An antibody Fv against a Lachnospiraceae poly(A) polymerase

Our starting design is an antibody Fv that sits against a poly(A) polymerase from Lachnospiraceae, or possibly one domain of it, mainly through its heavy-chain loops. All structures and binding effects here are computed by a model, and none is measured.

The target sequence is: MKVREIENPIKFFSIVDRCQGDVELVSGVGDCINLKSKVTQMYTLVNVFRCGYVRELELSVPNPSDRELIDRSL

The starting design, numbered sequentially along each chain, is: VH: EVQLVESGGGLVKPGGSLKLSCAASGFTFHLAKMSWVRQTPEKRLEWVAMIYGLDDKSYYPDSVKGRFTISRDNAKNTLYLQMSSLRSEDTAMYYCARNVANKGFAYWGQGTLVTVSA VL: DIQMTQSPASQSASLGESVTITCLASQTVGKYLAWYQQKPGKSPQLLIYAADNLEDGVPSRFSGSGSGTKFSFKISSLQAEDFVSYYCQQFYSLPYTFGGGTKLEIK

Predicted complex (target, then binder):
């Protein structure tokens, strides 16, 4: 799923933490990065959210209820 | 070009140990989600370990949990599978695989044979 | 654990015919299902991902369909090189699981 216009990375990670299943950040070359890990969230904050705003992220979220949670919260 | 080359297979007695290696190239190894998948003599395919990039968190099915350990050395671009307390049912061809988002196991090595017999 | 039931275990067919292979999941896997081809003495190769997407370089005679618990894999106009083994696999949740395989044999 694509998530757009992310202004607050801390809020975004808190939503991810509430998901029940896997939430993976998808790179342009198809890497599956475990976004429910604090190490990975820190990496993402430093390397993806450098300016505090992200136009678009690609996520892999198999659980439909988690996809709905992400959609309604952002 | 993605390349995965397994090594370290061989003959081992029940209760023994063996460490498999997978030399990787052609992609950003430290970010990659990697797996080991085995194929039994009956041709059944079975996932046996996965490791995430970055955090190196690892996961196993109950059949090998506590006996197998997946690890990686990012400086050497090498994936490992440490196997211990080996049983005859662990006899299989062991494949190194790269997981790709939405695709499952998009890349496979050629495999290394592990035979566990008395 | 999600069990994948693949049928048939073996299938005979002639060149130019079409065949269909089925996988049933014990629980929903959405579209998180892949199909692999395995030639004798070789590793599996990805053919279809996300139930119905053709991997790059795979001939268009291969196709997949389905979602949830029931999935189909079809080969149209069978070629000599297609008489090998095929596996489905769910990547919806751990543990990742495979179907039992289908060996396709020439009549």
């Amino acid at each position: 799923m694509k998530v757009r216009e992310i202004e607050n990375p801390i809020k975004f990670f808190s939503i991810v933490d509430r998901c029940q299943g896997d939430v993976e950040l998808v790179s342009g070359v198809g890497d599956c990065i475990n976004l429910k890990s604090k190490v990975t969230q820190m990496y993402t904050l430093v390397n993806v959210f450098r300016c505090g705003y992200v136009r678009e992220l690609e996520l892999s979220v198999p659980n439909p209820s988690d996809r709905e949670l992400i959609d309604r919260s952002l | 070009e993605v390349q995965l080359v397994e090594s370290g297979g061989g003959l081992v007695k029940p209760g023994g140990s063996l460490k498999l290696s997978c030399a990787a190239s052609g992609f950003t190894f430290h970010l990659a989600k990697m797996s080991w998948v085995r194929q039994t003599p009956e041709k059944r395919l079975e996932w046996v370990a996965m490791i995430y990039g970055l955090d190196d968190k690892s996961y196993y099915p109950d059949s090998v949990k506590g006996r197998f350990t997946i690890s990686r050395d990012n400086a050497k671009n090498t994936l490992y599978l440490q196997m211990s307390s080996l049983r005859s049912e662990d006899t299989a061809m062991y494949y190194c695989a790269r997981n790709v988002a939405n695709k499952g196991f998009a890349y496979w090595g050629q495999g290394t044979l592990v035979t566990v017999s008395a | 654990d999600i069990q994948m039931t693949q049928s048939p275990a073996s299938q005979s067919a002639s060149l130019g015919e079409s065949v269909t292979i089925t996988c049933l999941a014990s629980q929903t896997v959405g579209k998180y299902l892949a199909w692999y081809q395995q030639k004798p003495g070789k590793s599996p190769q990805l053919l279809i991902y996300a139930a119905d997407n053709l991997e790059d370089g795979v001939p268009s005679r291969f196709s997949g369909s389905g979602s949830g618990t029931k999935f189909s894999f079809k080969i149209s106009s069978l070629q000599a090189e297609d008489f090998v083994s095929y596996y489905c696999q769910q990547f919806y949740s751990l543990p990742y699981t495979f179907g039992g395989g289908t060996k396709l044999e020439i009549k």

Heavy Lys33 and Tyr52 meet target Glu24, while heavy Arg98 pairs with target Asp31. In CDR-H2, heavy Leu54 and Asp55 reach toward a target helix, and in CDR-H3, heavy Val100 and Ala101 lie against a strand at target Gly30. Light Tyr32 and Tyr92 rest on target Pro62. Each new design is compared with the best so far, the incumbent.

With heavy Leu54 to Phe and light Tyr92 to Trp, predicted affinity falls sharply. The leucine lay against target Ile33 and Tyr43, and the tyrosine against target Pro62, but now the model cannot place the antibody reliably. Either larger ring might crowd its site, and we cannot tell which.

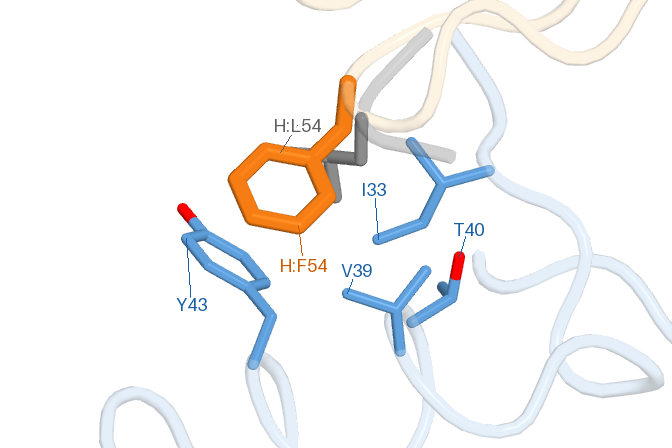
Heavy Leu54 to Phe near target Ile33, Val39, Thr40 and Tyr43, with the old side chain gray, the new one orange and target residues blue. In every panel, a dashed line is a polar contact in that particular model; some don't hold up in repeat predictions, and the text doesn't count them.

When heavy Arg98 to Phe is applied, contact with the target should weaken greatly. The arginine made a salt bridge to target Asp31 and a hydrogen bond to the backbone of target Val29. Phenylalanine can make neither, which probably explains why no dependable pose emerges.

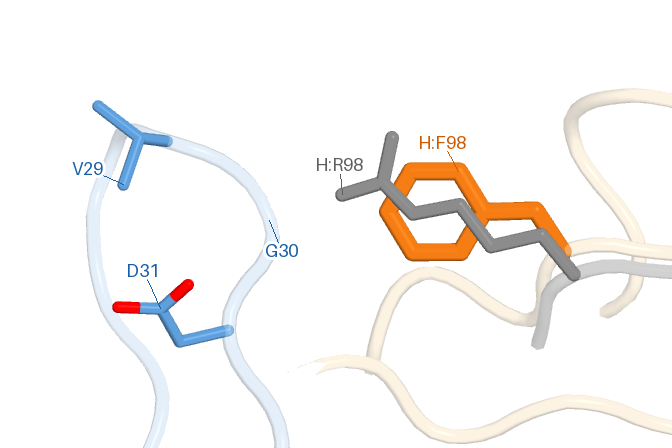
Heavy Arg98 to Phe near target Val29, Gly30 and Asp31.

Introduce heavy Leu31 to Met and heavy Leu54 to Ile, and what you get is an improvement in predicted binding. Heavy Leu31 only grazed target Asp31, Ile33 and Tyr43, whereas the flexible methionine settles against that aspartate. Heavy Ile54 keeps target Tyr43 but gives up Ile33. We cannot divide the credit, and both edits enter the new incumbent.

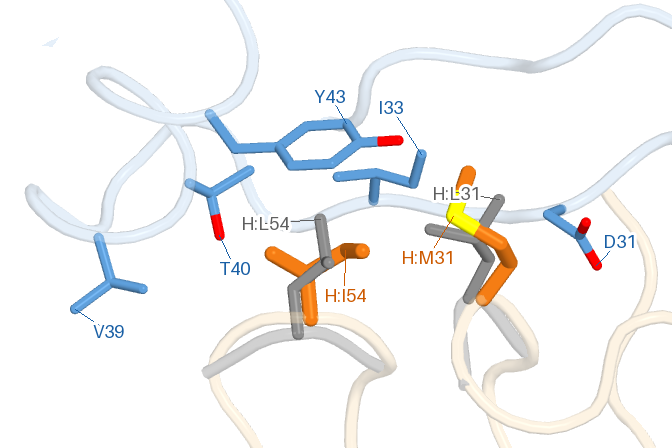
Heavy Leu31 to Met and Leu54 to Ile near target Asp31, Ile33, Val39, Thr40 and Tyr43.

Our calculations indicate that heavy Tyr52 to Arg strongly disfavors complex formation. The tyrosine hydrogen-bonded to target Glu24 and lay against it and target Cys32 and Asn34. Arginine might seem a natural partner for glutamate, yet the pose becomes uncertain, suggesting that charge cannot replace the ring's fit.

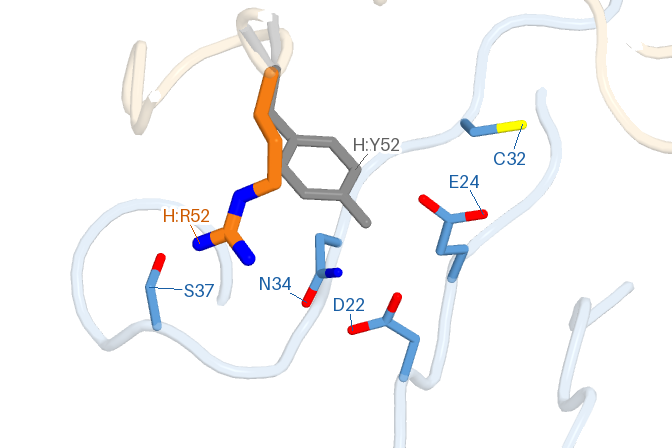
Heavy Tyr52 to Arg near target Asp22, Glu24, Cys32, Asn34 and Ser37.

With heavy Ala32 to Gly and heavy Asn99 to Asp, modelled affinity falls. Before and after, these positions only brush target Asp31 and Gly30, respectively, so contacts do not explain the loss. Glycine may loosen its loop, or the added negative charge may be unwelcome near the target's aspartate.

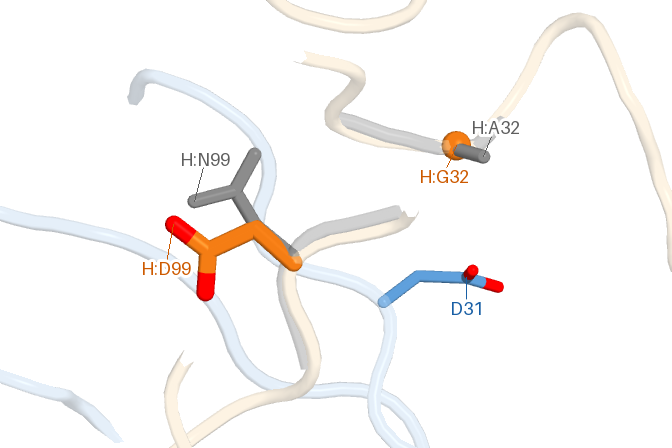
Heavy Ala32 to Gly and Asn99 to Asp near target Asp31.

When heavy Asp55 to Tyr is applied, the predicted interaction weakens severely. The aspartate hydrogen-bonded to target Asn34 and Ser37 and nestled against target Ser37 and Val39. With tyrosine there is no convincing pose, perhaps because a bulky ring cannot reproduce those short polar links.

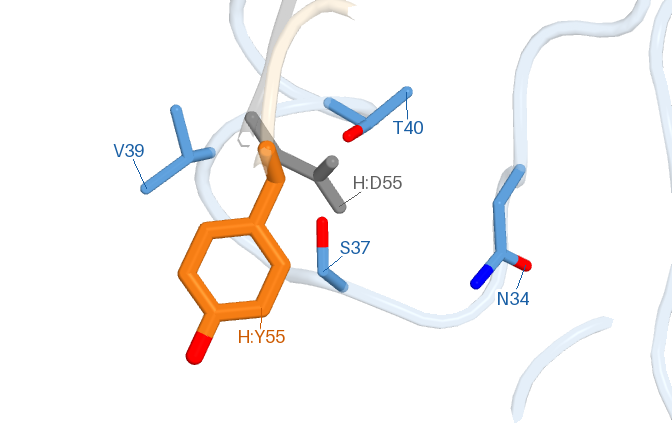
Heavy Asp55 to Tyr near target Asn34, Ser37, Val39 and Thr40.

Introduce heavy Tyr52 to Leu and heavy Arg98 to Pro, and you get a steep decline in predicted binding. The side chains that bonded to target Glu24 and Asp31 are both gone, and the model finds no settled arrangement. Either loss might suffice, and proline could also distort CDR-H3.

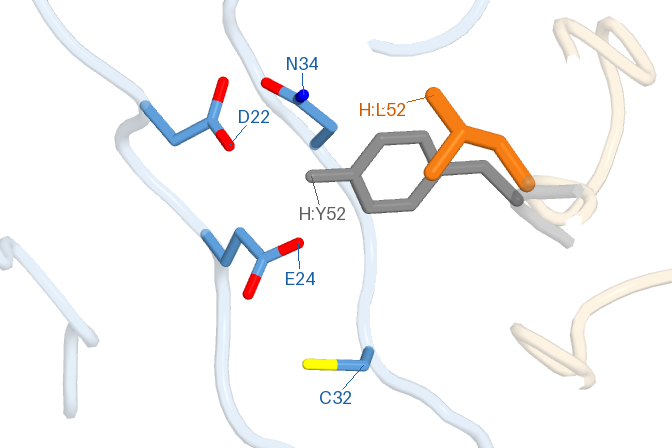
Heavy Tyr52 to Leu near target Asp22, Glu24, Cys32 and Asn34.

Our calculations indicate that light Tyr32 to Phe is roughly neutral toward complex formation. Both rings rest on target Pro62, a common pairing of aromatic and proline rings, so the hydroxyl seems dispensable. The incumbent keeps its tyrosine.

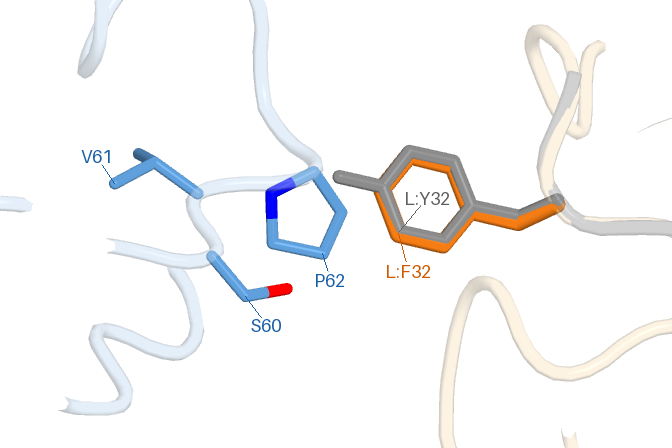
Light Tyr32 to Phe near target Ser60, Val61 and Pro62.

With heavy Asn99 to Tyr, predicted affinity rises. The asparagine hardly reached target Gly30, while the tyrosine lies against target Cys32, which heavy Lys33 stops touching. A broad ring plausibly covers this nonpolar strand residue better than the lysine did. This design becomes the incumbent.

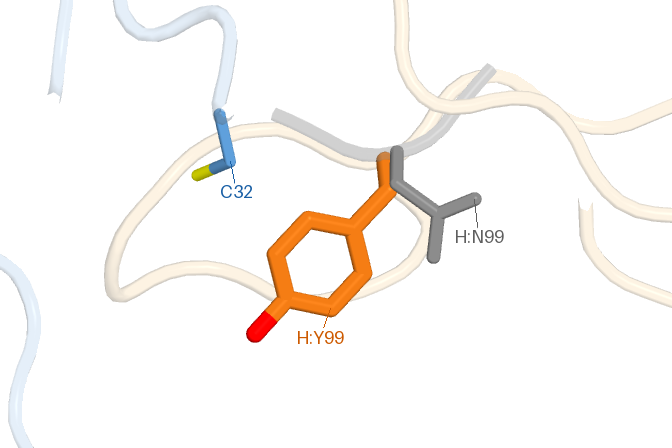
Heavy Asn99 to Tyr near target Cys32.

When heavy Ala32 to Asp is applied, binding should weaken drastically. The alanine only skimmed target Asp31, yet replacing it leaves no trustworthy pose. Repulsion between the aspartates could be responsible, as could a lack of room.

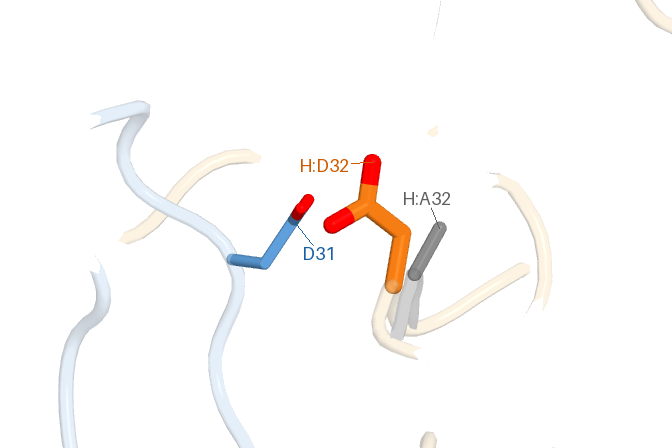
Heavy Ala32 to Asp, laid onto the earlier design's pose, near target Asp31.

Introduce heavy Tyr52 to Ile, and the model predicts a large decline in binding. In the incumbent, the tyrosine hydrogen-bonds to target Glu24 and lies along it and target Ile33 and Asn34. With isoleucine, the placement is unreliable, as it was with arginine and leucine. The site appears to need a flat ring with a polar tip.

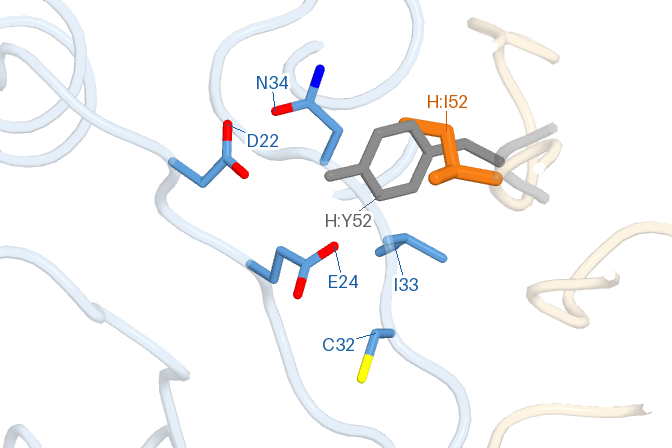
Heavy Tyr52 to Ile near target Asp22, Glu24, Cys32, Ile33 and Asn34.

Our calculations indicate that heavy Ala32 to Ile strongly disfavors the complex. The alanine's faint touch on target Asp31 again gives way to an uncertain pose. Isoleucine is uncharged, so limited room or altered loop shape fits the results here better than repulsion alone.

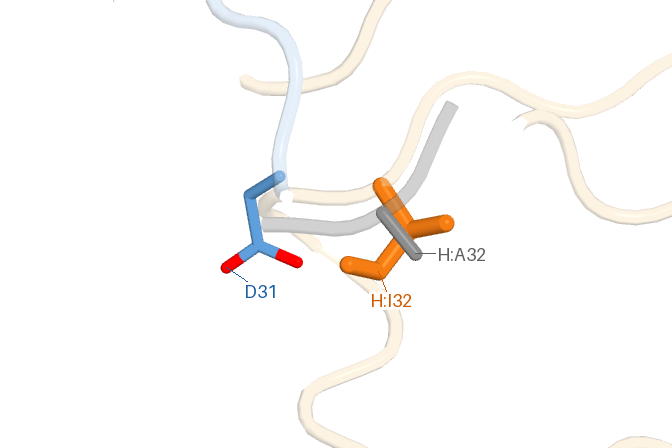
Heavy Ala32 to Ile near target Asp31.

With heavy Ala101 to Asn, computed affinity rises. Like alanine, asparagine sits against target Val26 and Gly30 and makes a backbone-to-backbone hydrogen bond with that glycine. It also reaches target Cys32, so the gain probably comes from covering more of the strand. We carry this edit into the incumbent.

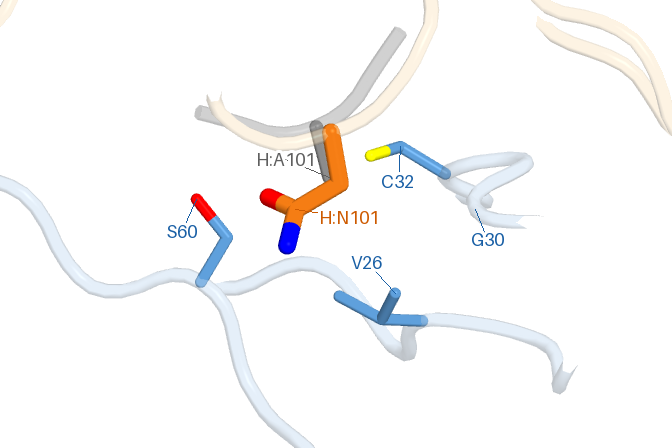
Heavy Ala101 to Asn near target Val26, Gly30, Cys32 and Ser60.

When heavy Lys33 to Trp is applied, the hold on the target should weaken markedly. The lysine formed a salt bridge with target Glu24, and without it the model gives no reliable pose. Lost charge and added bulk may both contribute.

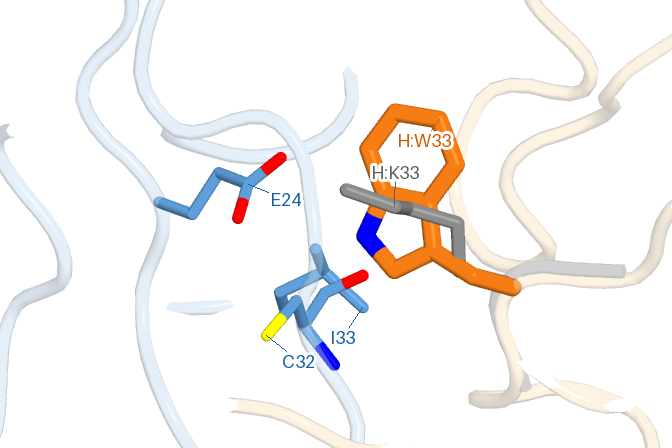
Heavy Lys33 to Trp, laid onto the earlier design's pose, near target Glu24, Cys32 and Ile33.

Introduce heavy Met31 to Leu and heavy Asn101 to Ala, and you get a decline in predicted binding. The methionine by now touches target Asp31, Ile33 and Tyr43, and leucine keeps only the aspartate. Alanine loses target Cys32, and heavy Tyr52 slips off target Ile33. This agrees with the earlier gain from heavy Asn101, but does not isolate the methionine's share.

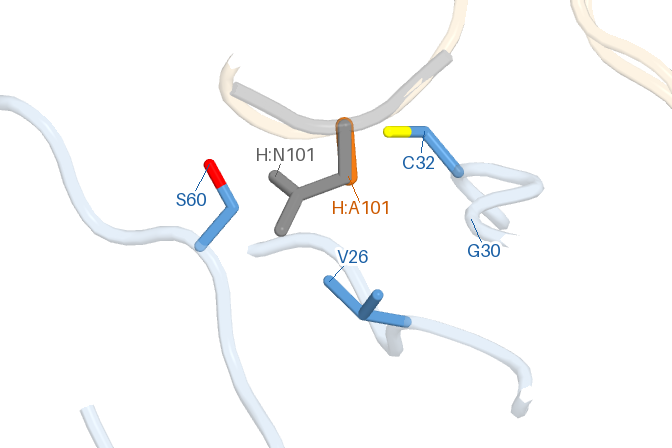
Heavy Asn101 to Ala near target Val26, Gly30, Cys32 and Ser60.

Our calculations indicate that heavy His30 to Phe with heavy Tyr99 to Asn disfavors complex formation. The histidine had no steady contact, and phenylalanine merely grazes target Tyr43. Asparagine gives up the tyrosine's packing on target Cys32 and only brushes target Asp31. Since heavy Tyr99 helped on its own, its removal is the likelier cause.

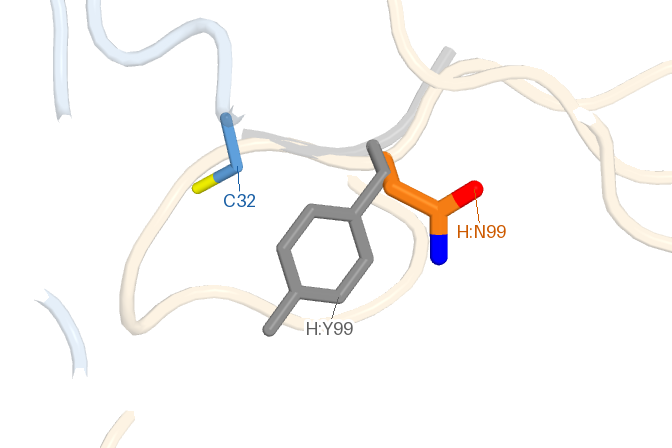
Heavy Tyr99 to Asn near target Cys32.

The best design overall carries heavy Leu31 to Met, Leu54 to Ile, Asn99 to Tyr and Ala101 to Asn. It is predicted to bind far better than the starting design, and the model is confident of its interface.

Its sequence is: VH: EVQLVESGGGLVKPGGSLKLSCAASGFTFHMAKMSWVRQTPEKRLEWVAMIYGIDDKSYYPDSVKGRFTISRDNAKNTLYLQMSSLRSEDTAMYYCARYVNNKGFAYWGQGTLVTVSA VL: DIQMTQSPASQSASLGESVTITCLASQTVGKYLAWYQQKPGKSPQLLIYAADNLEDGVPSRFSGSGSGTKFSFKISSLQAEDFVSYYCQQFYSLPYTFGGGTKLEIK

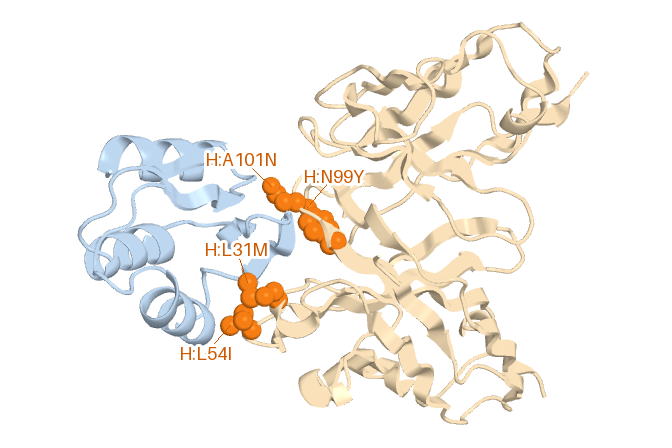
The whole final complex, with the target pale blue, the binder pale orange and side chains that differ from the start as orange spheres.

So what does this target want? The predictions favor positive partners for its acidic strand residues: heavy Lys33 for target Glu24 and heavy Arg98 for target Asp31. They favor a hydrogen-bonding ring at heavy Tyr52, and a short polar side chain at heavy Asp55 for target Asn34 and Ser37. Around those anchors, they reward covering target Cys32 with heavy Tyr99 and Asn101 while keeping the backbone bond to target Gly30. Nonpolar heavy Met31 and Ile54, favored as a pair, meet target Ile33 and Tyr43, and either tyrosine or phenylalanine at light position 32 suits target Pro62.

The predictions argue against trading the charged anchors for large rings, replacing heavy Tyr52 with a charged or aliphatic side chain, or enlarging heavy Ala32, however little it seems to touch.